Substitutions in a minibinder against a thioredoxin-dependent peroxiredoxin

The target was a thioredoxin-dependent peroxiredoxin: MTIPIGHSAPDFTLPDQDEQPFRLSDSAGKRLLLVFYPGDETPVCTRQLCDYRDGLDSFADLGVEVVGISRDDAESHRRFRERHQLPFTLLSDPDMSVADQYGCRGLLGMKRGVFLVDESGIVRYAHVEAVAAFRRRREELVEAIGSLE

The starting minibinder was: SEAARQREMLSPENQEKYNALEDRMFRILERMKRRGASQREIDRRAERFRQRLRRLIRFLLANQ

In silico complex, binder last:
């Protein structure tokens, strides 16, 4: 909906699961996979993030750090991480102001979306799901990101 | 949230119906903004739209 490939990723600052500020522009020099998801503990969000957890080495080999974003607060994120052994930073966007900048605001909550932000802050991959039951599989992401080399 | 869980349960066909209504609702809200409606008016209309979408989800889930 909003961010064309080749454009700068909108900067933001959001609290992580330990209530520490995460600012996107502080990640210059890294590749980030931003994963907007509707909410902690829903079945599809859980499957999506567990799939990425199971493929963590593949993302690491591509120099990619995965960061999740939902409306949930830090305590929910800590529980979600602990229950499913998720190694990812999870950020809280309760008013969906950041989701809106990325085209992930719905009327009833956040849409599922995936964005690759390269080392210079440029969007190189973007996908927002039209069907809430759908999610990008790690294999598709690894292939797409690998092809950017 | 309960809405996020319920949206995940929609069939692809029913998701299309949900998406079509939501898209129309966003266009109405955007038109209100362009025509100078106050933020309070926009927020009230959006809240009524959310209630309609929640009812649509319940109806679709009950019938799929």
């Amino acid at each position: 909906m909003t961010i064309p490939i080749g454009h700068s990723a909108p900067d933001f600052t959001l609290p992580d699961q330990d209530e520490q500020p995460f600012r996107l522009s502080d990640s210059a020099g890294k590749r980030l996979l931003l994963v907007f998801y509707p909410g902690d503990e829903t079945p599809v969000c859980t499957r999506q993030l567990c799939d990425y957890r199971d493929g963590l080495d593949s993302f690491a080999d591509l120099g990619v750090e995965v960061v999740g974003i939902s409306r949930d607060d830090a305590e929910s994120h800590r529980r979600f991480r602990e229950r499913h052994q998720l190694p990812f930073t999870l950020l809280s966007d309760p008013d969906m102001s950041v989701a809106d900048q990325y085209g992930c605001r719905g009327l009833l909550g956040m849409k599922r979306g995936v964005f690759l932000v390269d080392e210079s802050g440029i969007v190189r991959y973007a996908h927002v799901e039209a069907v809430a039951a759908f999610r990008r599989r790690r294999e598709e992401l690894v292939e797409a990101i690998g092809s950017l080399e | 949230s309960e809405a996020a869980r319920q949206r995940e349960m929609l069939s692809p066909e029913n998701q299309e119906k949900y998406n079509a209504l939501e898209d129309r609702m966003f266009r109405i809200l955007e038109r209100m903004k362009r025509r100078g409606a106050s933020q309070r008016e926009i927020d009230r209309r959006a809240e009524r739209f959310r209630q309609r979408l929640r009812r649509l989800i319940r109806f679709l889930l009950a019938n799929q």

All structures and binding outcomes here were predicted from computer models of the complex, and none was measured.

The first variant changed the binder's Phe26 to Asn and Leu56 to Phe. Phe26, on helix 2, had rested against the target's Gly106 and Leu107, while Leu56, on helix 3, had no lasting contact. The pair was predicted to be helpful, and this became the working design. Asn26 kept only the Leu107 contact, Phe56 stayed off the interface, and the binder's Ala3 now met the target's Leu108. An aromatic ring at position 26 seemed dispensable, though neither substitution could be credited alone.

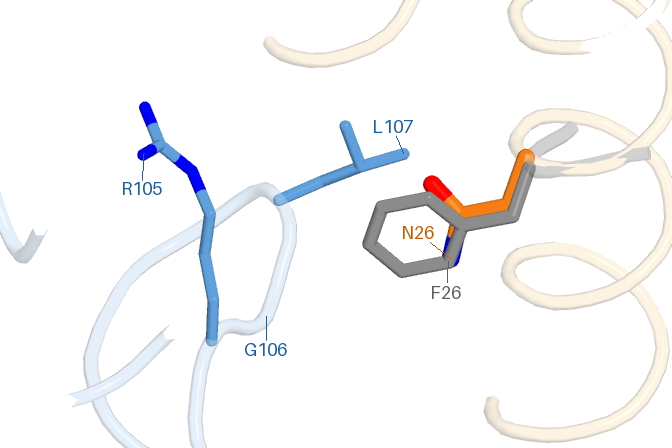
Phe26 to Asn beside target Arg105, Gly106 and Leu107, with the old side chain gray, the new one orange and the target's residues blue. Dashes in these pictures mark polar contacts in a single prediction; some don't hold up in repeat predictions, and the text doesn't count them.

Next came Arg5 to Tyr, Glu8 to Asp and Leu29 to Val. Arg5 had grazed the target's Thr42 and Pro43, and Leu29 its Leu107. Glu8, on helix 1, had hydrogen-bonded to the target's Thr42 and Val44 backbone, packed against Val44 and Ala132, and formed a salt bridge with Arg112. By the model, this variant was less likely to bind, and it was dropped. It could not be placed reliably, but the shorter aspartate may have fallen short of glutamate's partners.

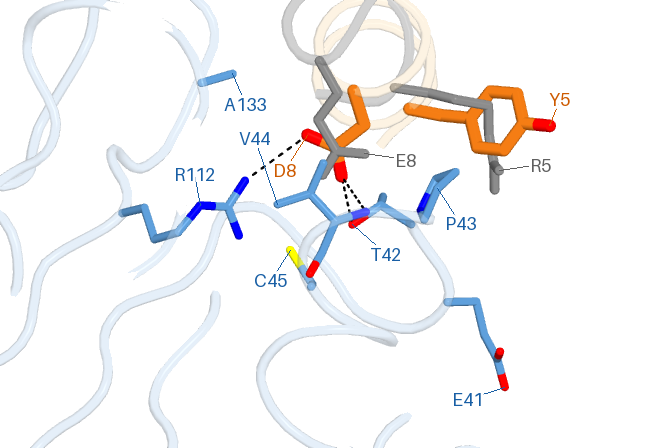
Glu8 to Asp and Arg5 to Tyr, with target Thr42, Pro43, Val44 and Arg112.

Arg5 to Glu was then paired with Pro12 to Glu. Both original residues lay at the fringe, Arg5 by the target's Thr42 and Pro43, and Pro12 by its Val131 and Phe134. The pair was predicted to be very harmful and was discarded. No dependable binding geometry emerged. Added negative charge, some of it near the target's Glu41, was one possible cause.

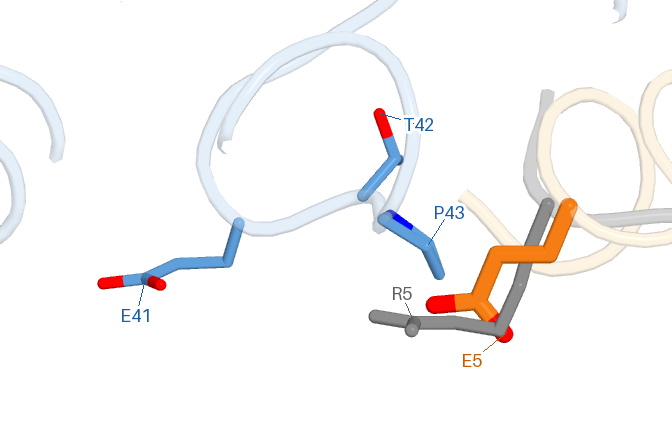
Arg5 to Glu, with target Glu41, Thr42 and Pro43.

Another variant combined Asn26 to Thr with Leu53 to Trp. Both old side chains had touched the target's Leu107, and Leu53, on helix 3, also met Leu108. The model made binding much less likely, so the working design stood. With the binder's placement uncertain, I could only suspect that tryptophan was too bulky to sit against the two leucines.

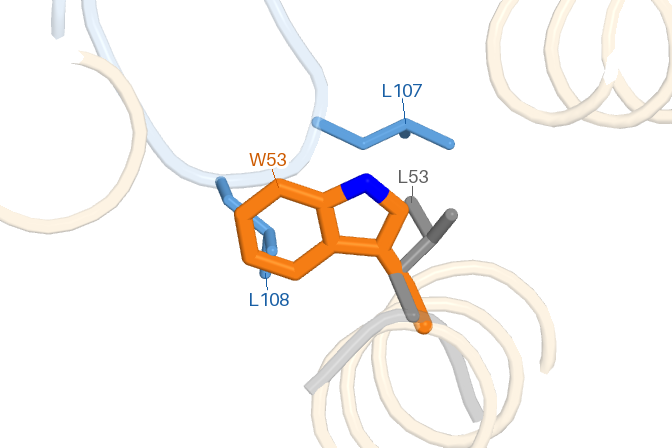
Leu53 to Trp, laid onto the earlier design's pose, with target Leu107 and Leu108.

Ala4 to Val, Arg7 to Lys and Phe49 to Met followed. Ala4 had sat against the target's Pro38. Arg7, which initially hydrogen-bonded to the target backbone at Leu108 and Met110, only skimmed that loop, Pro38 and Ala132 in the working design. Phe49 had no stable contact. This variant was predicted to be much more likely to bind and became the working design. Val4 reached Thr42 as well as Pro38, Lys7 brushed Leu108 and Ala132, and Met49 stayed clear, while the binder's Glu8 lost its hydrogen bonds to Thr42 and Val44. These contacts did not explain so large a gain.

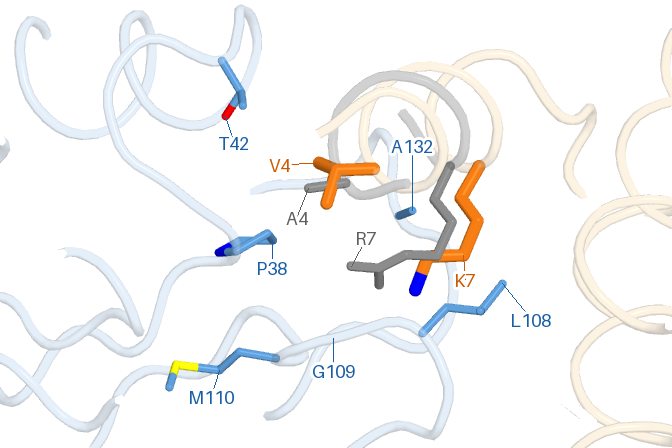
Arg7 to Lys and Ala4 to Val, with target Pro38, Thr42, Leu108, Met110 and Ala132.

The next substitutions were Val4 to Ala and Lys7 to Ile. Val4 had contacted the target's Pro38 and Thr42, and Lys7 had hardly reached its Leu108 and Ala132. The model judged the pair helpful, and both were carried forward. Ala4 retained Pro38, and Ile7 settled against Leu108. The binder's Arg5 now leaned on Thr42, and Glu8 recovered its hydrogen bonds. A branched hydrocarbon probably suited the target leucine better than a charged lysine did, though the return to alanine may also have contributed.

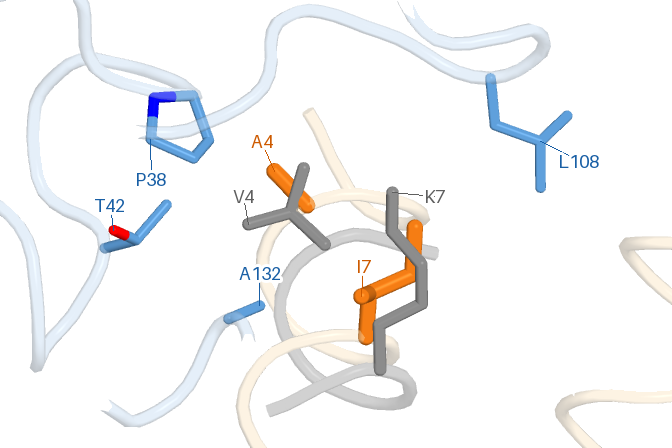
Val4 to Ala and Lys7 to Ile, with target Pro38, Thr42, Leu108 and Ala132.

On helix 2, Pro12 to Glu was combined with Gln15 to Leu. Pro12 had lightly touched the target's Val131 and Phe134, while Gln15 lay against Val131 and hydrogen-bonded to the Ala132 backbone. Binding became much less likely in the model, and neither was kept. Glu12 made no lasting contact, and Leu15 held Val131 without the hydrogen bond. The binder's Arg5, Ile7 and Glu8 lost their packing against Thr42, Leu108 and Ala132, respectively. Removing the glutamine amide may have loosened the binder's seating.

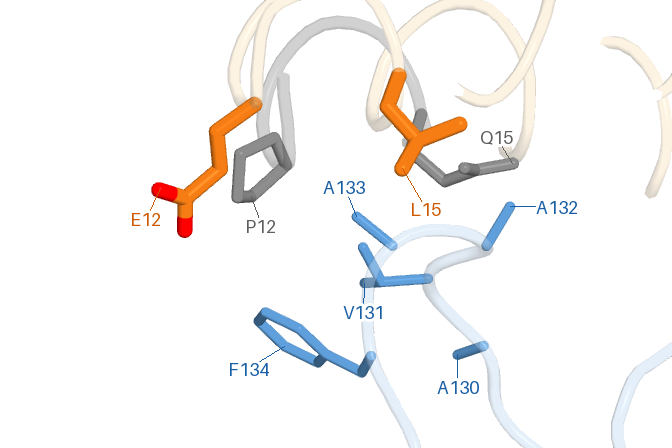
Gln15 to Leu and Pro12 to Glu, with the target loop from Ala130 to Phe134.

Pro12 to Ile, Asn26 to Leu and Arg50 to Glu came together. Pro12 had skirted the target's Val131 and Phe134, and Asn26 had touched its Leu107. Arg50 had lain across Leu107 and Leu108, hydrogen-bonding to the Leu107 backbone. The set was predicted to be harmful and was left behind. Ile12 gained Phe134, Leu26 and Glu50 kept their predecessors' packing, and the binder's Glu22 reached Gly106, but Arg5 and Ile7 lost their packing. The hydrogen bond from position 50 also vanished, a plausible cost since glutamate cannot donate one to a backbone carbonyl.

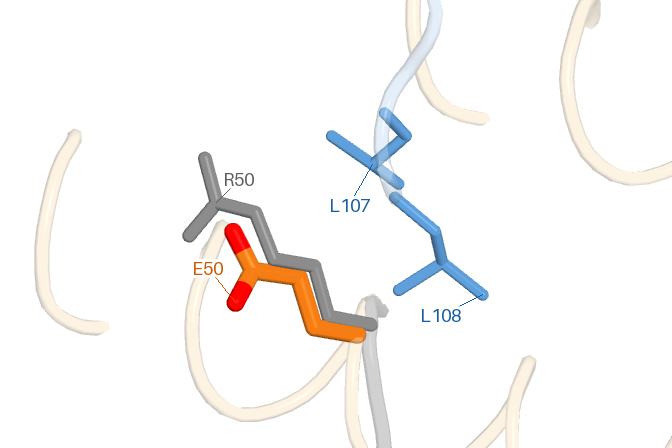
Arg50 to Glu, with target Leu107 and Leu108.

The following variant carried Asn19 to Asp and Leu53 to Phe. Asn19 had hydrogen-bonded to the target's Ala130 backbone, and Leu53 had rested on its Leu107 and Leu108. The model rated this very harmful, leaving the working design unchanged. Asp19 scarcely reached Ala130, and although Phe53 met both leucines, the binder's Asn26 lost Leu107. The missing amide donor was a likely cause, perhaps compounded by the larger ring.

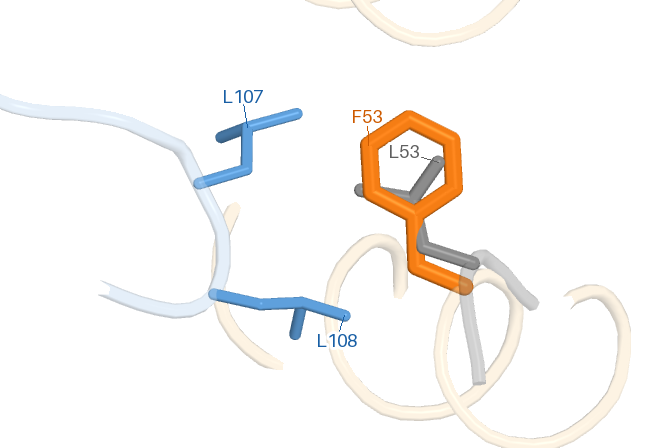
Leu53 to Phe, with target Leu107 and Leu108.

Gln15 to Leu was also tried with Lys17 to Ala. Gln15 had engaged the target's Val131 and Ala132 backbone, whereas Lys17 had no regular partner on the target. This variant was much less likely to bind, by the model, and was set aside. Leu15 packed against Val131 and Ala132 with no hydrogen bond, while the binder's Ile7 lost Leu108 and its Glu8 lost Ala132. Because position 17 lay off the interface, this pointed more directly to the glutamine amide.

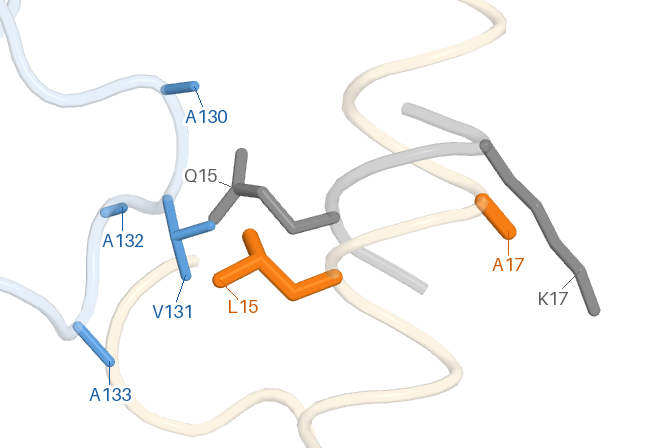
Gln15 to Leu and Lys17 to Ala, with the target loop from Ala130 to Ala133.

Asn19 to Trp and Asn26 to Met replaced, respectively, a hydrogen-bond partner of the target's Ala130 backbone and a neighbor of its Leu107. The predicted harm was large, and both were rejected. Trp19 spread over the target's Lys111, Ala130, Val131 and Ala132, and Met26 kept Leu107. The binder's Gln15 gained packing and a backbone hydrogen bond at Ala133, and its Glu16 met Val131, but Ile7 lost Leu108 and Glu8 lost Ala132. The broader contact apparently could not make up for those losses and the missing Ala130 bond.

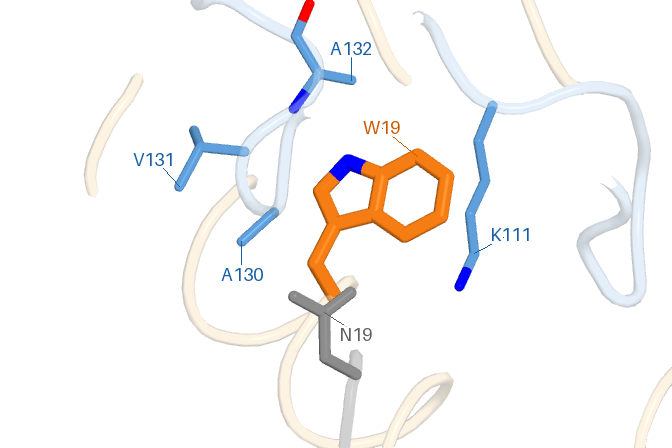
Asn19 to Trp, with target Lys111, Ala130, Val131 and Ala132.

Then came Arg5 to His and Asn19 to Tyr. Arg5 had leaned on the target's Thr42, and Asn19 had bonded to its Ala130 backbone. The model found binding far less likely, and the working design was retained. His5 preserved the Thr42 contact, while Tyr19 covered Ala130, Val131 and Ala132 without the hydrogen bond. The binder's Ile7 and Glu8 again slipped off Leu108 and Ala132. Together with aspartate and tryptophan, tyrosine suggested that position 19 needed a small, neutral amide.

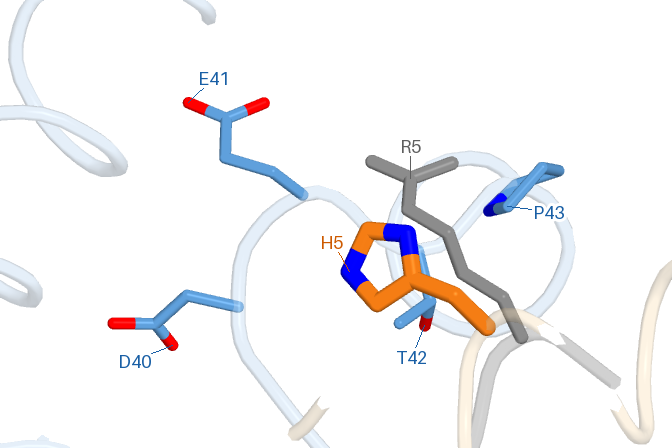
Arg5 to His, with target Asp40, Glu41, Thr42 and Pro43.

Further along helix 2 were Glu22 to Phe and Met25 to Gln. Both original residues had packed against the target's Leu107, and Glu22 also hydrogen-bonded to its backbone. Predicted to be very harmful, the pair was not adopted. The modeled complex was too uncertain to read for contacts, but putting a ring in place of a hydrogen-bonding group, and an amide in place of a greasy one, may have mismatched this loop.

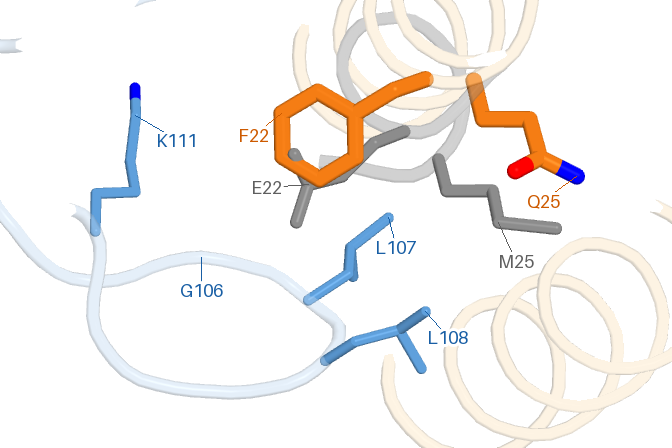
Glu22 to Phe and Met25 to Gln, with target Gly106, Leu107, Leu108 and Lys111.

Gln15 to Tyr was joined by Arg50 to Met. Besides their packing, Gln15 had hydrogen-bonded to the target backbone at Ala132, and Arg50 at Leu107. By the model, the variant was far less likely to bind, and it was dropped. Tyr15 lay over Ala130, Val131 and Ala132, Met50 touched only Leu108, and the binder's Glu8 lost Ala132. Both backbone bonds were gone, and packing was presumably a poor replacement.

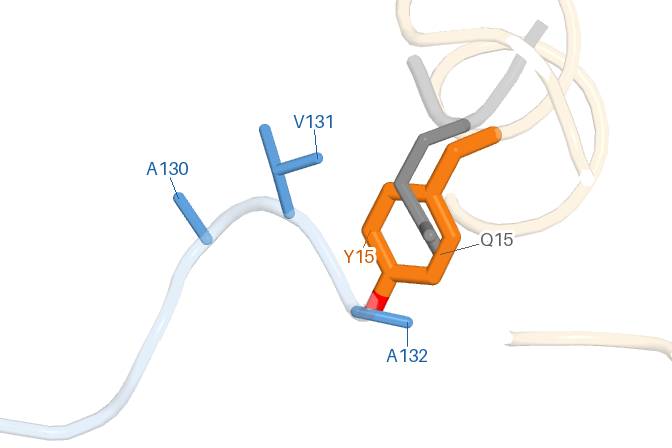
Gln15 to Tyr, with target Ala130, Val131 and Ala132.

Another pairing was Gln15 to Met with Ile57 to Trp. Gln15 had held the target's Val131 and Ala132, while Ile57, on helix 3, just grazed its Leu108. The model marked these as very harmful, and neither was retained. There was no trustworthy placement to inspect. Methionine lacked the amide, like the other replacements for Gln15, though tryptophan's bulk could also have interfered.

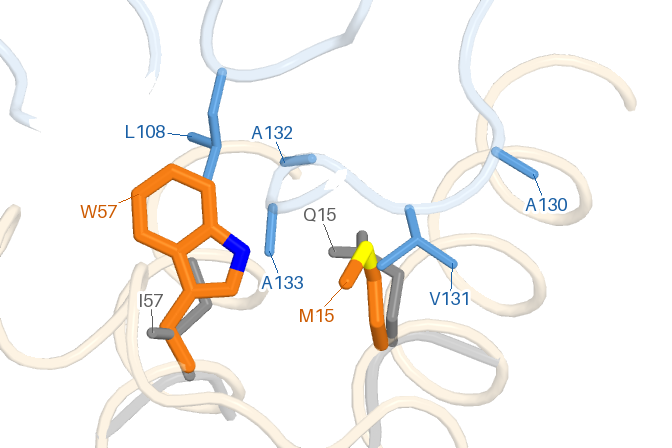
Gln15 to Met and Ile57 to Trp, laid onto the earlier design's pose, with target Leu108, Val131 and Ala132.

Glu8 to Trp was tried with Met25 to Tyr. Glu8 had engaged the target's Thr42, Val44, Arg112 and Ala132, and Met25 its Leu107. Binding was predicted to be much less likely, so the working design stayed. Trp8 packed against Pro43, Val44 and Ala132 without the hydrogen bonds or salt bridge, and Tyr25 kept Leu107. The binder's Glu22 gained a salt bridge to Lys111, while its Ala4 lost Pro38. As with aspartate, the likely problem was the absence of a carboxylate well placed for Arg112.

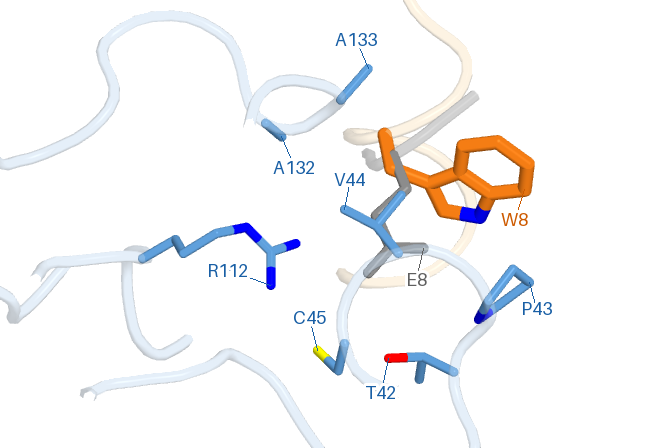
Glu8 to Trp, with target Thr42, Pro43, Val44, Arg112 and Ala132.

The best design overall was the sixth variant, which differed from the start by Arg7 to Ile, Phe26 to Asn, Phe49 to Met and Leu56 to Phe. By the model, it was much more likely to bind than the starting design, and its interface was confidently predicted.

Its sequence was: SEAARQIEMLSPENQEKYNALEDRMNRILERMKRRGASQREIDRRAERMRQRLRRFIRFLLANQ

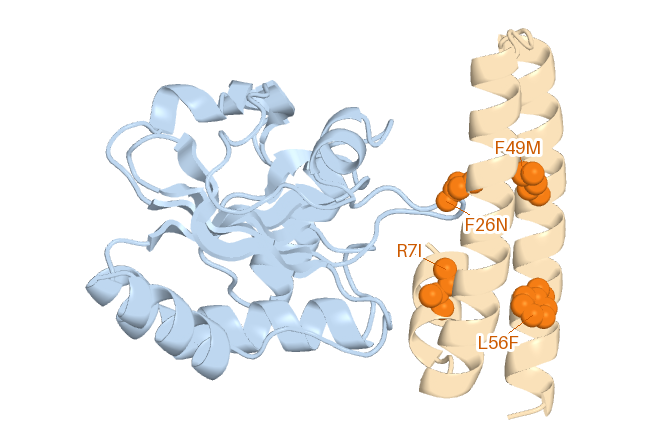
The final complex, with the target pale blue, the binder pale orange and the side chains that differ from the start as orange spheres.

The predictions favored a binder that surrounded the target's Leu107 and Leu108 with nonpolar contact while hydrogen-bonding to loop backbone. The binder's Ala3, Ile7, Tyr18, Met25, Asn26, Leu53 and Arg54 supplied packing around those leucines, while Ala4 and Arg5 met the target's Pro38 and Thr42. The preferred polar side chains were a glutamate at position 8 for the target's Thr42, Val44 and Arg112, the amides of Gln15 and Asn19 for its Ala132 and Ala130 backbone, and Glu22 and Arg50 for its Leu107 backbone. Met49 and Phe56 were retained without any clear interface role.

Since substitutions always came in groups, each preference remained an inference. On that basis, the predictions argued against shortening Glu8, placing aromatic rings at position 53, and introducing acids at positions 5, 12, 19 or 50. Most consistently, they disfavored trading the hydrogen-bonding side chains at positions 8, 15, 19, 22 and 50 for hydrophobic or aromatic ones, even when the replacement touched more of the target.